Student: The target is a YbjN domain-containing protein from Chloroflexota: MLLLESFRLSRKAKILVQNAITIRHSMEEQIFNAIIEFFEEDDWNFHSVGGLPVLSMPFTGKNGKWMCYAQAREKQQQFVFYSVCPINVPPEKINAAVEFITRANYGMIIGNFELDYSDGEIRYKTSIDVEGTSLSYALAKQVVYANVIIMDRYLPGIMRVIYGDAAPIDEIQKIEGEQDSEPKLSDSVLSEIEDLLSELDHLDDEEDTDNTTDDDDATDLPDM

The starting minibinder is: MIIYDKNGELTIDALREITRRAMRLLAKYGIRDDEEIAQNQDFAEELVRELSEFLGDDSYLEPD

A model of the two together, with the target as the first chain:
């Protein structure tokens, strides 16, 4: 609380100044307080990363364990969540890892894999910009769970490409084939466009015979 | 902009705008911490004028 008694202002004006400064301080940590509240309410075990607007927490999926980080960006009104792959890609596997994550990223709706060339770190990043609103529990939940589910789903493929000499294309086909019949949206849209263009040109219809409409997108998470 | 919600409380948009105006004036006056605020009459007077205009309430400008 500021001492404004010496100011040449009315009592009402001094209260306005004090309230504005209090509001500014509250808004400086709006996102960070919201993510703390989410992780507490959703019963996560997390720690503050000293002096930074960042929380760290372990996550155990079906297919492995990894560290996650939740970052508040107050000036930008953004929440960013990271799942970090528990192994770094060795230099001789960088090209294979890049191919794997590039294929995985194609058609992803929420978030993407990233690779840091300087140390071989792979991470999955989701984020949300809440400019003009607030970070609700439901929004935070979607950002977090969309993230950890994708890392869990693709982690075996990352491991097999790095340690098992598996071809990236084969691992992607296995992982995405197990997702059942629904293709990624971008593949479906491209197929429809190609069919239309074929029909308009010369009626040389080339249906996409690799139409695996029975594949469901494993990122379809009704419990999110 | 909607300044007050149905409960009469400041909306998130209003809170963000109050913060933006306060931060702009803090930068204008070179104020780096709260102790410096208590020492800057010109900052306080300008903030009151800006927020009175934003809130549409001139009573803040009236003497006691």
């Amino acid at each position: 609380m500021l001492l404004l008694e010496s100011f040449r202002l009315s009592r009402k004006a001094k209260i306005l100044v004090q309230n504005a400064i209090t509001i500014r301080h509250s808004m400086e940590e709006q996102i960070f307080n919201a993510i703390i509240e989410f992780f507490e309410e959703d019963d996560w075990n997390f720690h503050s990363v000293g002096g930074l607007p960042v929380l760290s927490m372990p996550f155990t999926g079906k297919n492995g364990k990894w560290m996650c980080y939740a970052q508040a960006r107050e000036k930008q009104q953004q929440f960013v969540f990271y799942s970090v792959c528990p192994i770094n890609v060795p230099p001789e596997k960088i090209n294979a890892a890049v191919e794997f994550i590039t294929r995985a990223n194609y058609g992803m709706i929420i978030g993407n894999f990233e690779l840091d060339y300087s140390d071989g770190e792979i991470r999955y990043k989701t984020s949300i910009d809440v400019e003009g609103t607030s970070l609700s529990y439901a929004l935070a939940k979607q950002v977090v769970y969309a993230n950890v589910i994708i890392m869990d789903r693709y982690l075996p493929g990352i491991m097999r490409v790095i340690y098992g000499d598996a071809a990236p294309i084969d691992e992607i086909q296995k992982i995405e084939g197990e997702q059942d019949s629904e293709p990624k949206l971008s593949d479906s849209v491209l197929s429809e466009i190609e069919d239309l263009l074929s029909e308009l040109d010369h009626l040389d219809d080339e249906e996409d015979t690799d139409n695996t409409t029975d594949d469901d997108d494993a990122t379809d998470l009704p419990d999110m | 902009m909607i300044i007050y919600d149905k409960n009469g409380e400041l909306t998130i948009d209003a809170l963000r705008e109050i913060t933006r105006r306060a931060m702009r004036l803090l930068a204008k006056y070179g104020i780096r911490d709260d102790e410096e605020i208590a020492q800057n009459q010109d900052f306080a007077e300008e903030l009151v004028r800006e927020l009175s205009e934003f809130l549409g309430d001139d009573s803040y400008l009236e003497p006691d």

Tutor: All structures and binding effects here are model predictions, not experimental findings.

Student: The first step is L10I/D13L/R16I in the binder. L10 grazes target I23, D13 has no steady partner, and R16 hydrogen-bonds to the target's T133 backbone. Is this favourable or unfavourable?

Tutor: Strongly unfavourable, as predicted. No reliable pose emerges, so the contacts cannot explain it. The starting design remains the reference.

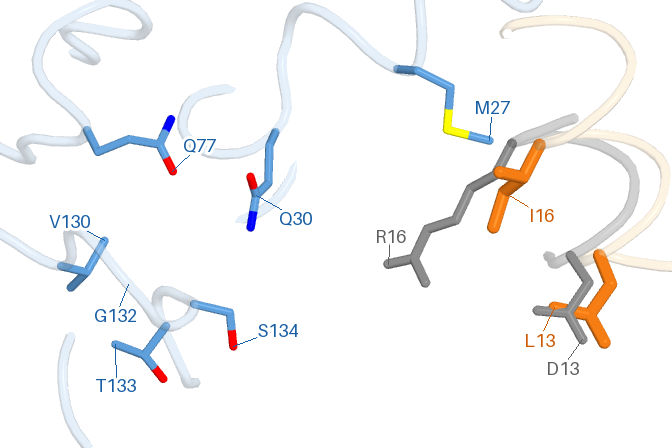
R16->I and D13->L near target M27, Q77 and T133, with old side chains gray, new ones orange and target residues blue. Dashes in these pictures mark polar contacts in a single prediction; the text goes by what most predictions agree on, which may be fewer bonds.

Student: What's the outcome of E9N/A22Q/E35A? None of the three has a steady target contact.

Tutor: A predicted improvement, making this the reference. Q22 hydrogen-bonds to the target's G50 backbone, N9 brushes target R73, and A35 stays free. The binder shifts, its I12 leaving target M27 for Y69, V84 and E121. Glutamine's reach may help, but no substitution earns the credit alone.

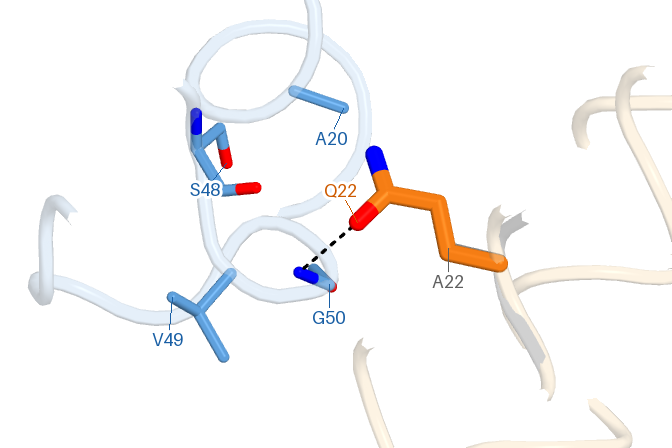
A22->Q with target S48, V49 and G50.

Student: In helix 2, I37 rests on target I21. Does I37->W improve binding?

Tutor: No, predicted binding worsens. W37 lies against target A20 instead, and binder L51 loses target L52. The indole may be too bulky to sit where isoleucine does.

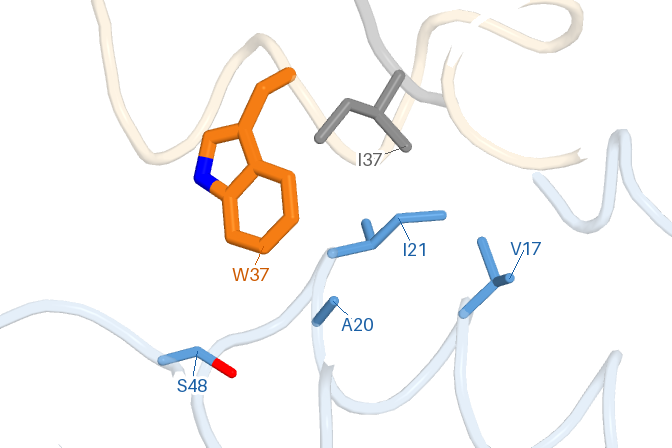
I37->W with target V17, A20 and I21.

Student: In helix 1, L15 contacts target V49, V54 and Y69. Does L15->M leave the target bound more firmly?

Tutor: Yes, more firmly in the model, so it joins the reference. M15 keeps V54 and Y69 and trades V49 for Q71. The binder's early loop also engages, D5 and N9 with target R73, and N7 with target Q76. A flexible, unbranched, nonpolar chain probably fits this strand surface better.

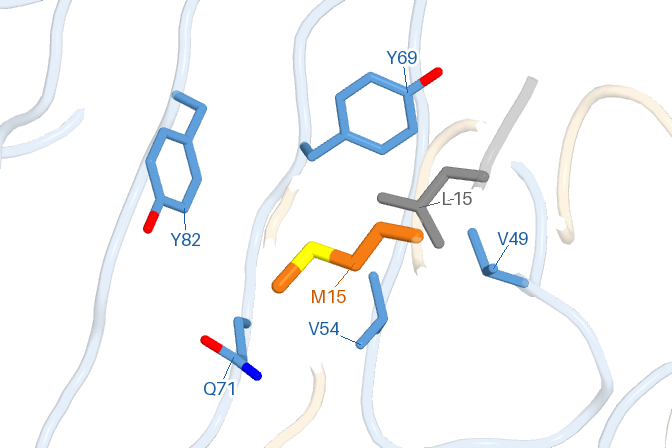
L15->M with target V49, V54, Y69 and Q71.

Student: R32 has no steady partner, E45 pairs with target R8 and touches L9, and Y60 lies on target K12 and L16, its backbone bonding to S10. Up, down or flat after R32D/E45V/Y60V?

Tutor: Far down, by prediction. The pose moves, V45 only skims target L4, V60 retains just K12, and D32 stays free. Losing both a salt bridge and an aromatic ring plausibly contributes.

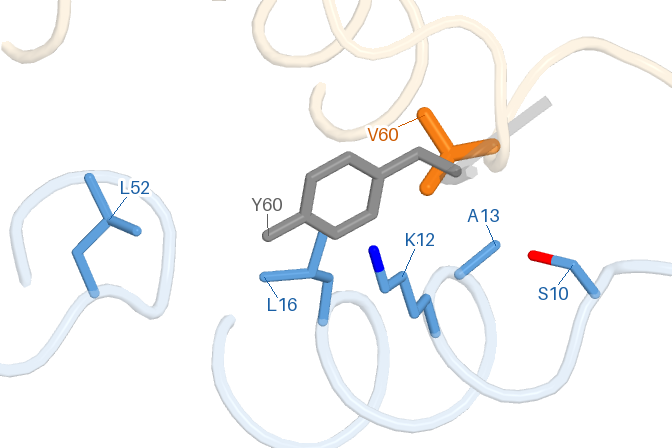
Y60->V with target S10, K12 and L16.

Student: M15 sits on target V54, Y69 and Q71. Is M15->K favourable or unfavourable?

Tutor: The model finds it very unfavourable. The binder moves, K15 lands on target I23 and M27, and the early loop's contacts with target R73 and Q76 break. Lysine is also long and flexible, so its charge is the likely problem on that largely nonpolar patch.

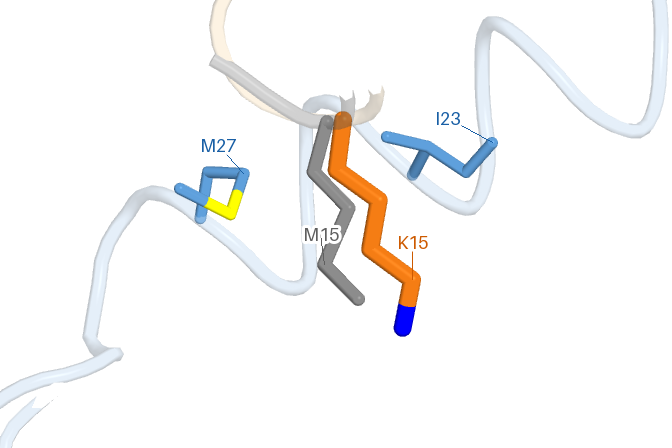
M15->K with target I23 and M27.

Student: What comes of Y60->K alone, replacing the ring that lies on target K12 and L16?

Tutor: A reduction in predicted binding. K60 finds no steady partner, the pose shifts, and binder Q41 and A44 lose target F7. Tyrosine can cover nonpolar carbons, whereas lysine may be repelled by target K12.

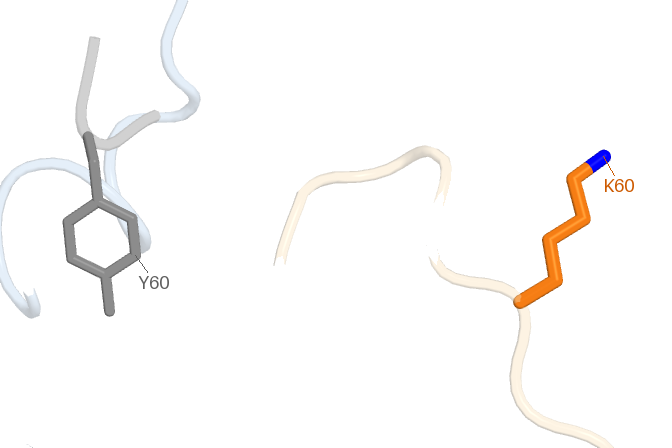
Y60->K, with no target residue close enough to draw.

Student: M23 has no steady contact, A38 grazes target L4, F7 and I21, and L55 grazes target L52. Does M23L/A38S/L55M improve binding?

Tutor: No, it is predicted to be much worse. L23 stays free, S38 skims target L3 and I21, and M55 still brushes L52. The pose changes and the early loop loses bonds to target R73 and Q76, though such faint local contacts don't explain why.

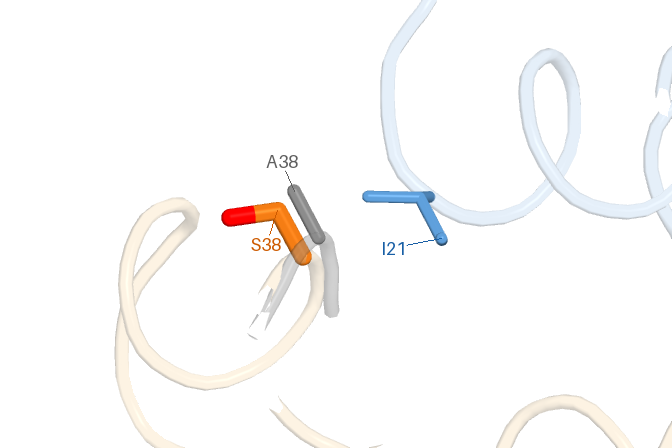
A38->S with target I21.

Student: N9 leans on target R73 and hydrogen-bonds to Q76. Would N9->E hold the target more firmly?

Tutor: No, less firmly in the model. E9 still touches R73 but forms no salt bridge, and both it and binder N7 lose Q76. The shorter, neutral amide seems better suited, which suggests it also helped in the earlier triple substitution.

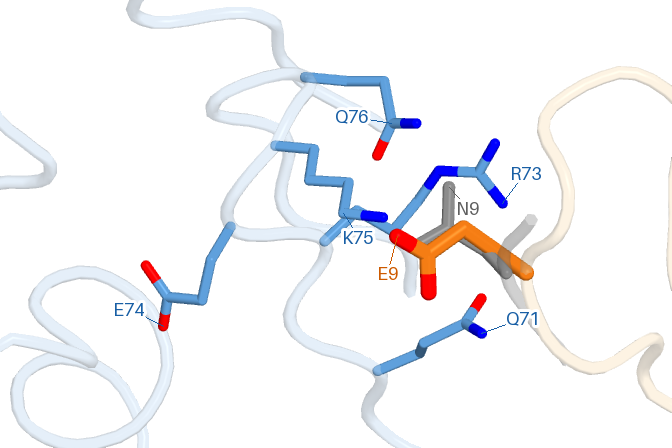
N9->E with target R73 and Q76.

Student: R16 lies across target Y69 and V84 and pairs with E121. N40 brushes target F7, and Q41 rests against it. Up, down or flat after R16K/N40L/Q41S?

Tutor: Predicted binding goes sharply down. L40 reaches target I21 and S41 keeps F7. K16 preserves the salt bridge but loses the packing. Arginine's flat guanidinium may offer more than charge, although its effect isn't isolated.

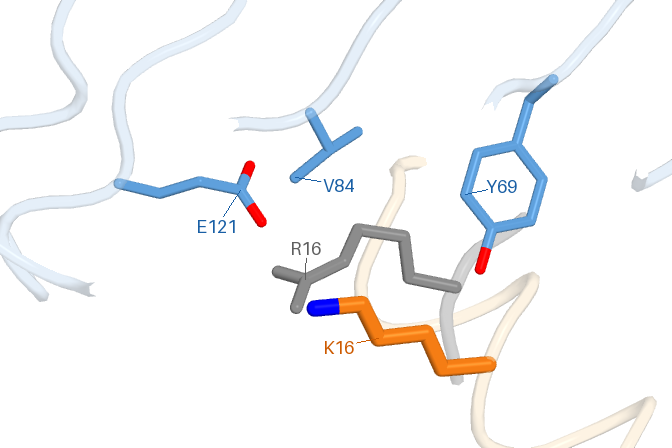
R16->K with target Y69, V84 and E121.

Student: In the binder's tail, S59 hydrogen-bonds to target K12. Is S59->N favourable or unfavourable?

Tutor: Unfavourable, the model says. N59 has no steady contact, and as the pose shifts, binder E45 loses target R8 and L9, and binder Y60 loses S10. Serine's small hydroxyl may fit where an amide cannot.

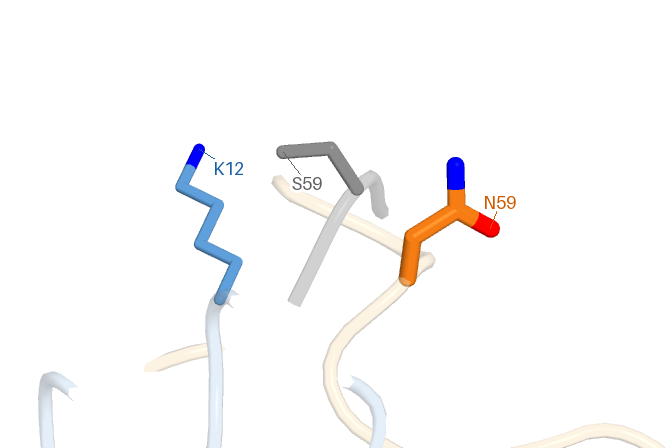
S59->N with target K12.

Student: And what's the outcome of S59->Q, replacing that same partner of target K12?

Tutor: A predicted reduction. Q59 also finds no partner, and the displaced binder loses A44's packing on target F7 and V17 and E45's bridge to R8. Neither amide replaces serine, so extra reach apparently doesn't help.

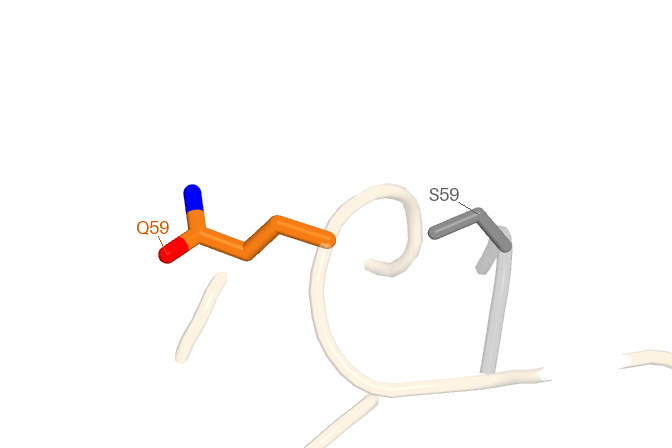
S59->Q, with no target residue near enough to show.

Student: Q22 bonds to the target backbone at S48 and G50, R32 is free, and Q41 touches target F7. Does Q22D/R32T/Q41Y improve binding?

Tutor: No, the prediction is far worse, with no trustworthy pose. Aspartate is shorter and cannot donate hydrogen bonds as glutamine does, but that is only one possible cause.

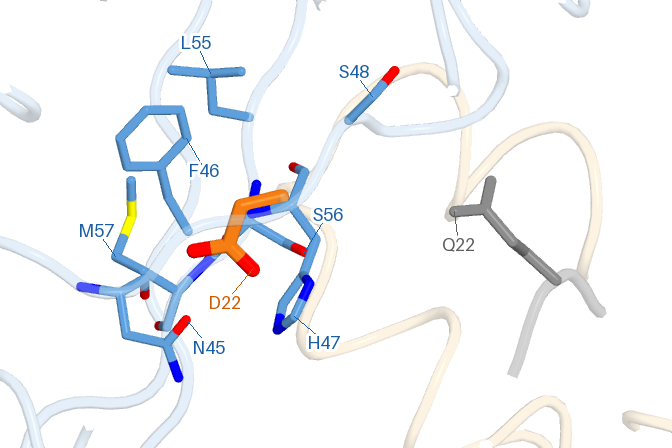
Q22->D, overlaid on the reference pose, with target H47, S48 and S56.

Student: M15 contacts target V54, Y69 and Q71, D34 touches target I21, and A38 grazes target L4, F7 and I21. Is the target held more firmly with M15E/D34L/A38F?

Tutor: No, much less firmly in the model. F38 packs against target L3, L4 and I21, while L34 skims I21 and H25. The binder shifts and E15 ends up on target I23, as lysine did. That fits position 15 disliking either charge, though the other substitutions may contribute.

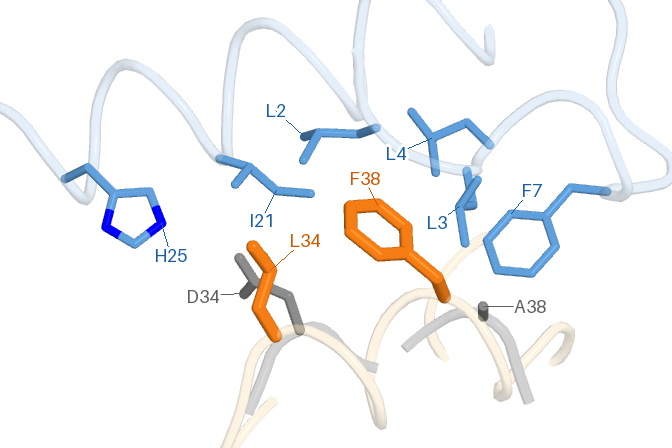
A38->F and D34->L with target L3, L4, I21 and H25.

Student: D5 forms a salt bridge with target R73, I37 rests on target I21, and V48 on target A13. Up, down or flat after D5W/I37Y/V48I?

Tutor: Steeply down in the prediction, without a dependable pose. Removing the acid and enlarging two packing residues could each hurt, and their effects can't be separated.

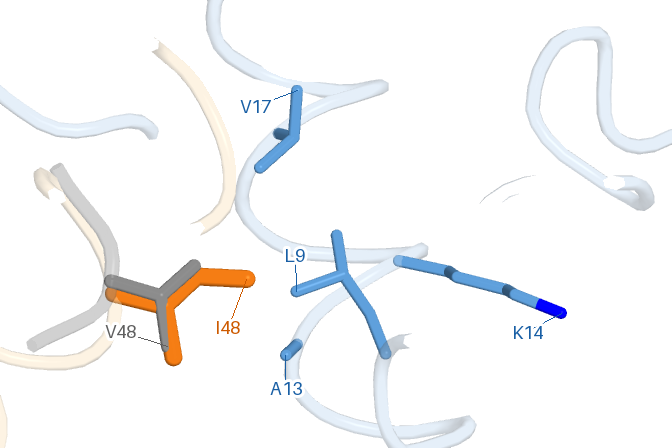
V48->I, overlaid on the reference pose, with target L9, A13 and V17.

Student: R32 is free, I37 touches target I21, and E45 pairs with target R8 and touches L9. Is R32W/I37L/E45W favourable or unfavourable?

Tutor: Heavily unfavourable, as modelled. W32 stays free, L37 keeps I21, and W45 keeps L9 but cannot form the salt bridge. The binder moves, losing early-loop contacts with target R73 and Q76. As with valine at 45, the missing acid is a suspect, but unproven.

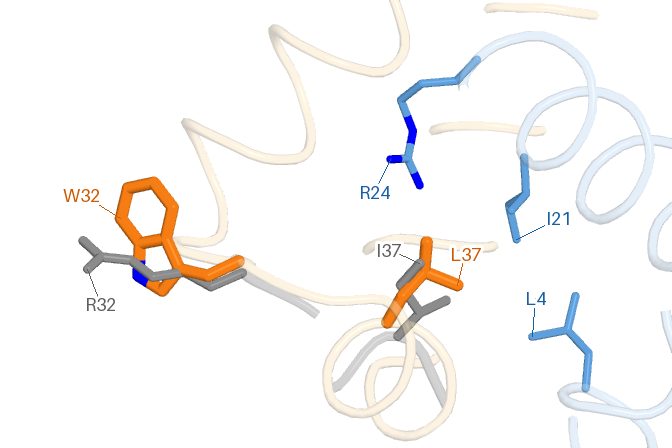
I37->L and R32->W with target L4, I21 and R24.

Student: Which design is best overall?

Tutor: The one carrying E9N/L15M/A22Q/E35A, predicted to bind far better than the start, with a confidently modelled interface: MIIYDKNGNLTIDAMREITRRQMRLLAKYGIRDDAEIAQNQDFAEELVRELSEFLGDDSYLEPD

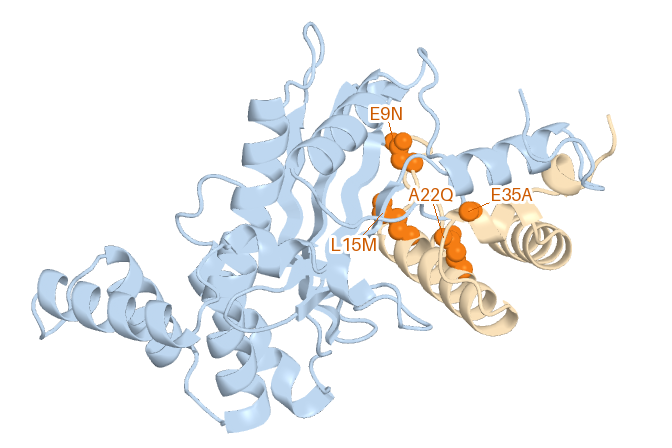
The final complex, target pale blue and binder pale orange, with side chains that differ from the start as orange spheres.

Student: So what does this target want from a binder?

Tutor: On helix 1, the predictions favor flexible, nonpolar M15 against target V54, Y69 and Q71, alongside I12 on target Y69 and Y82. In the early loop they favor neutral N9 by target R73 and Q76. Helix 2 suits aliphatic I37 on target I21, and the tail suits small, polar S59 and aromatic Y60 around target K12.

Less certainly, since these never change alone, they favor keeping D5 for target R73, R16 for target Y69 and E121, Q22 for the target backbone at S48 and G50, and E45 for target R8. They argue against charge at binder position 15, glutamate at 9, tryptophan at 37, amides at 59 and lysine at 60.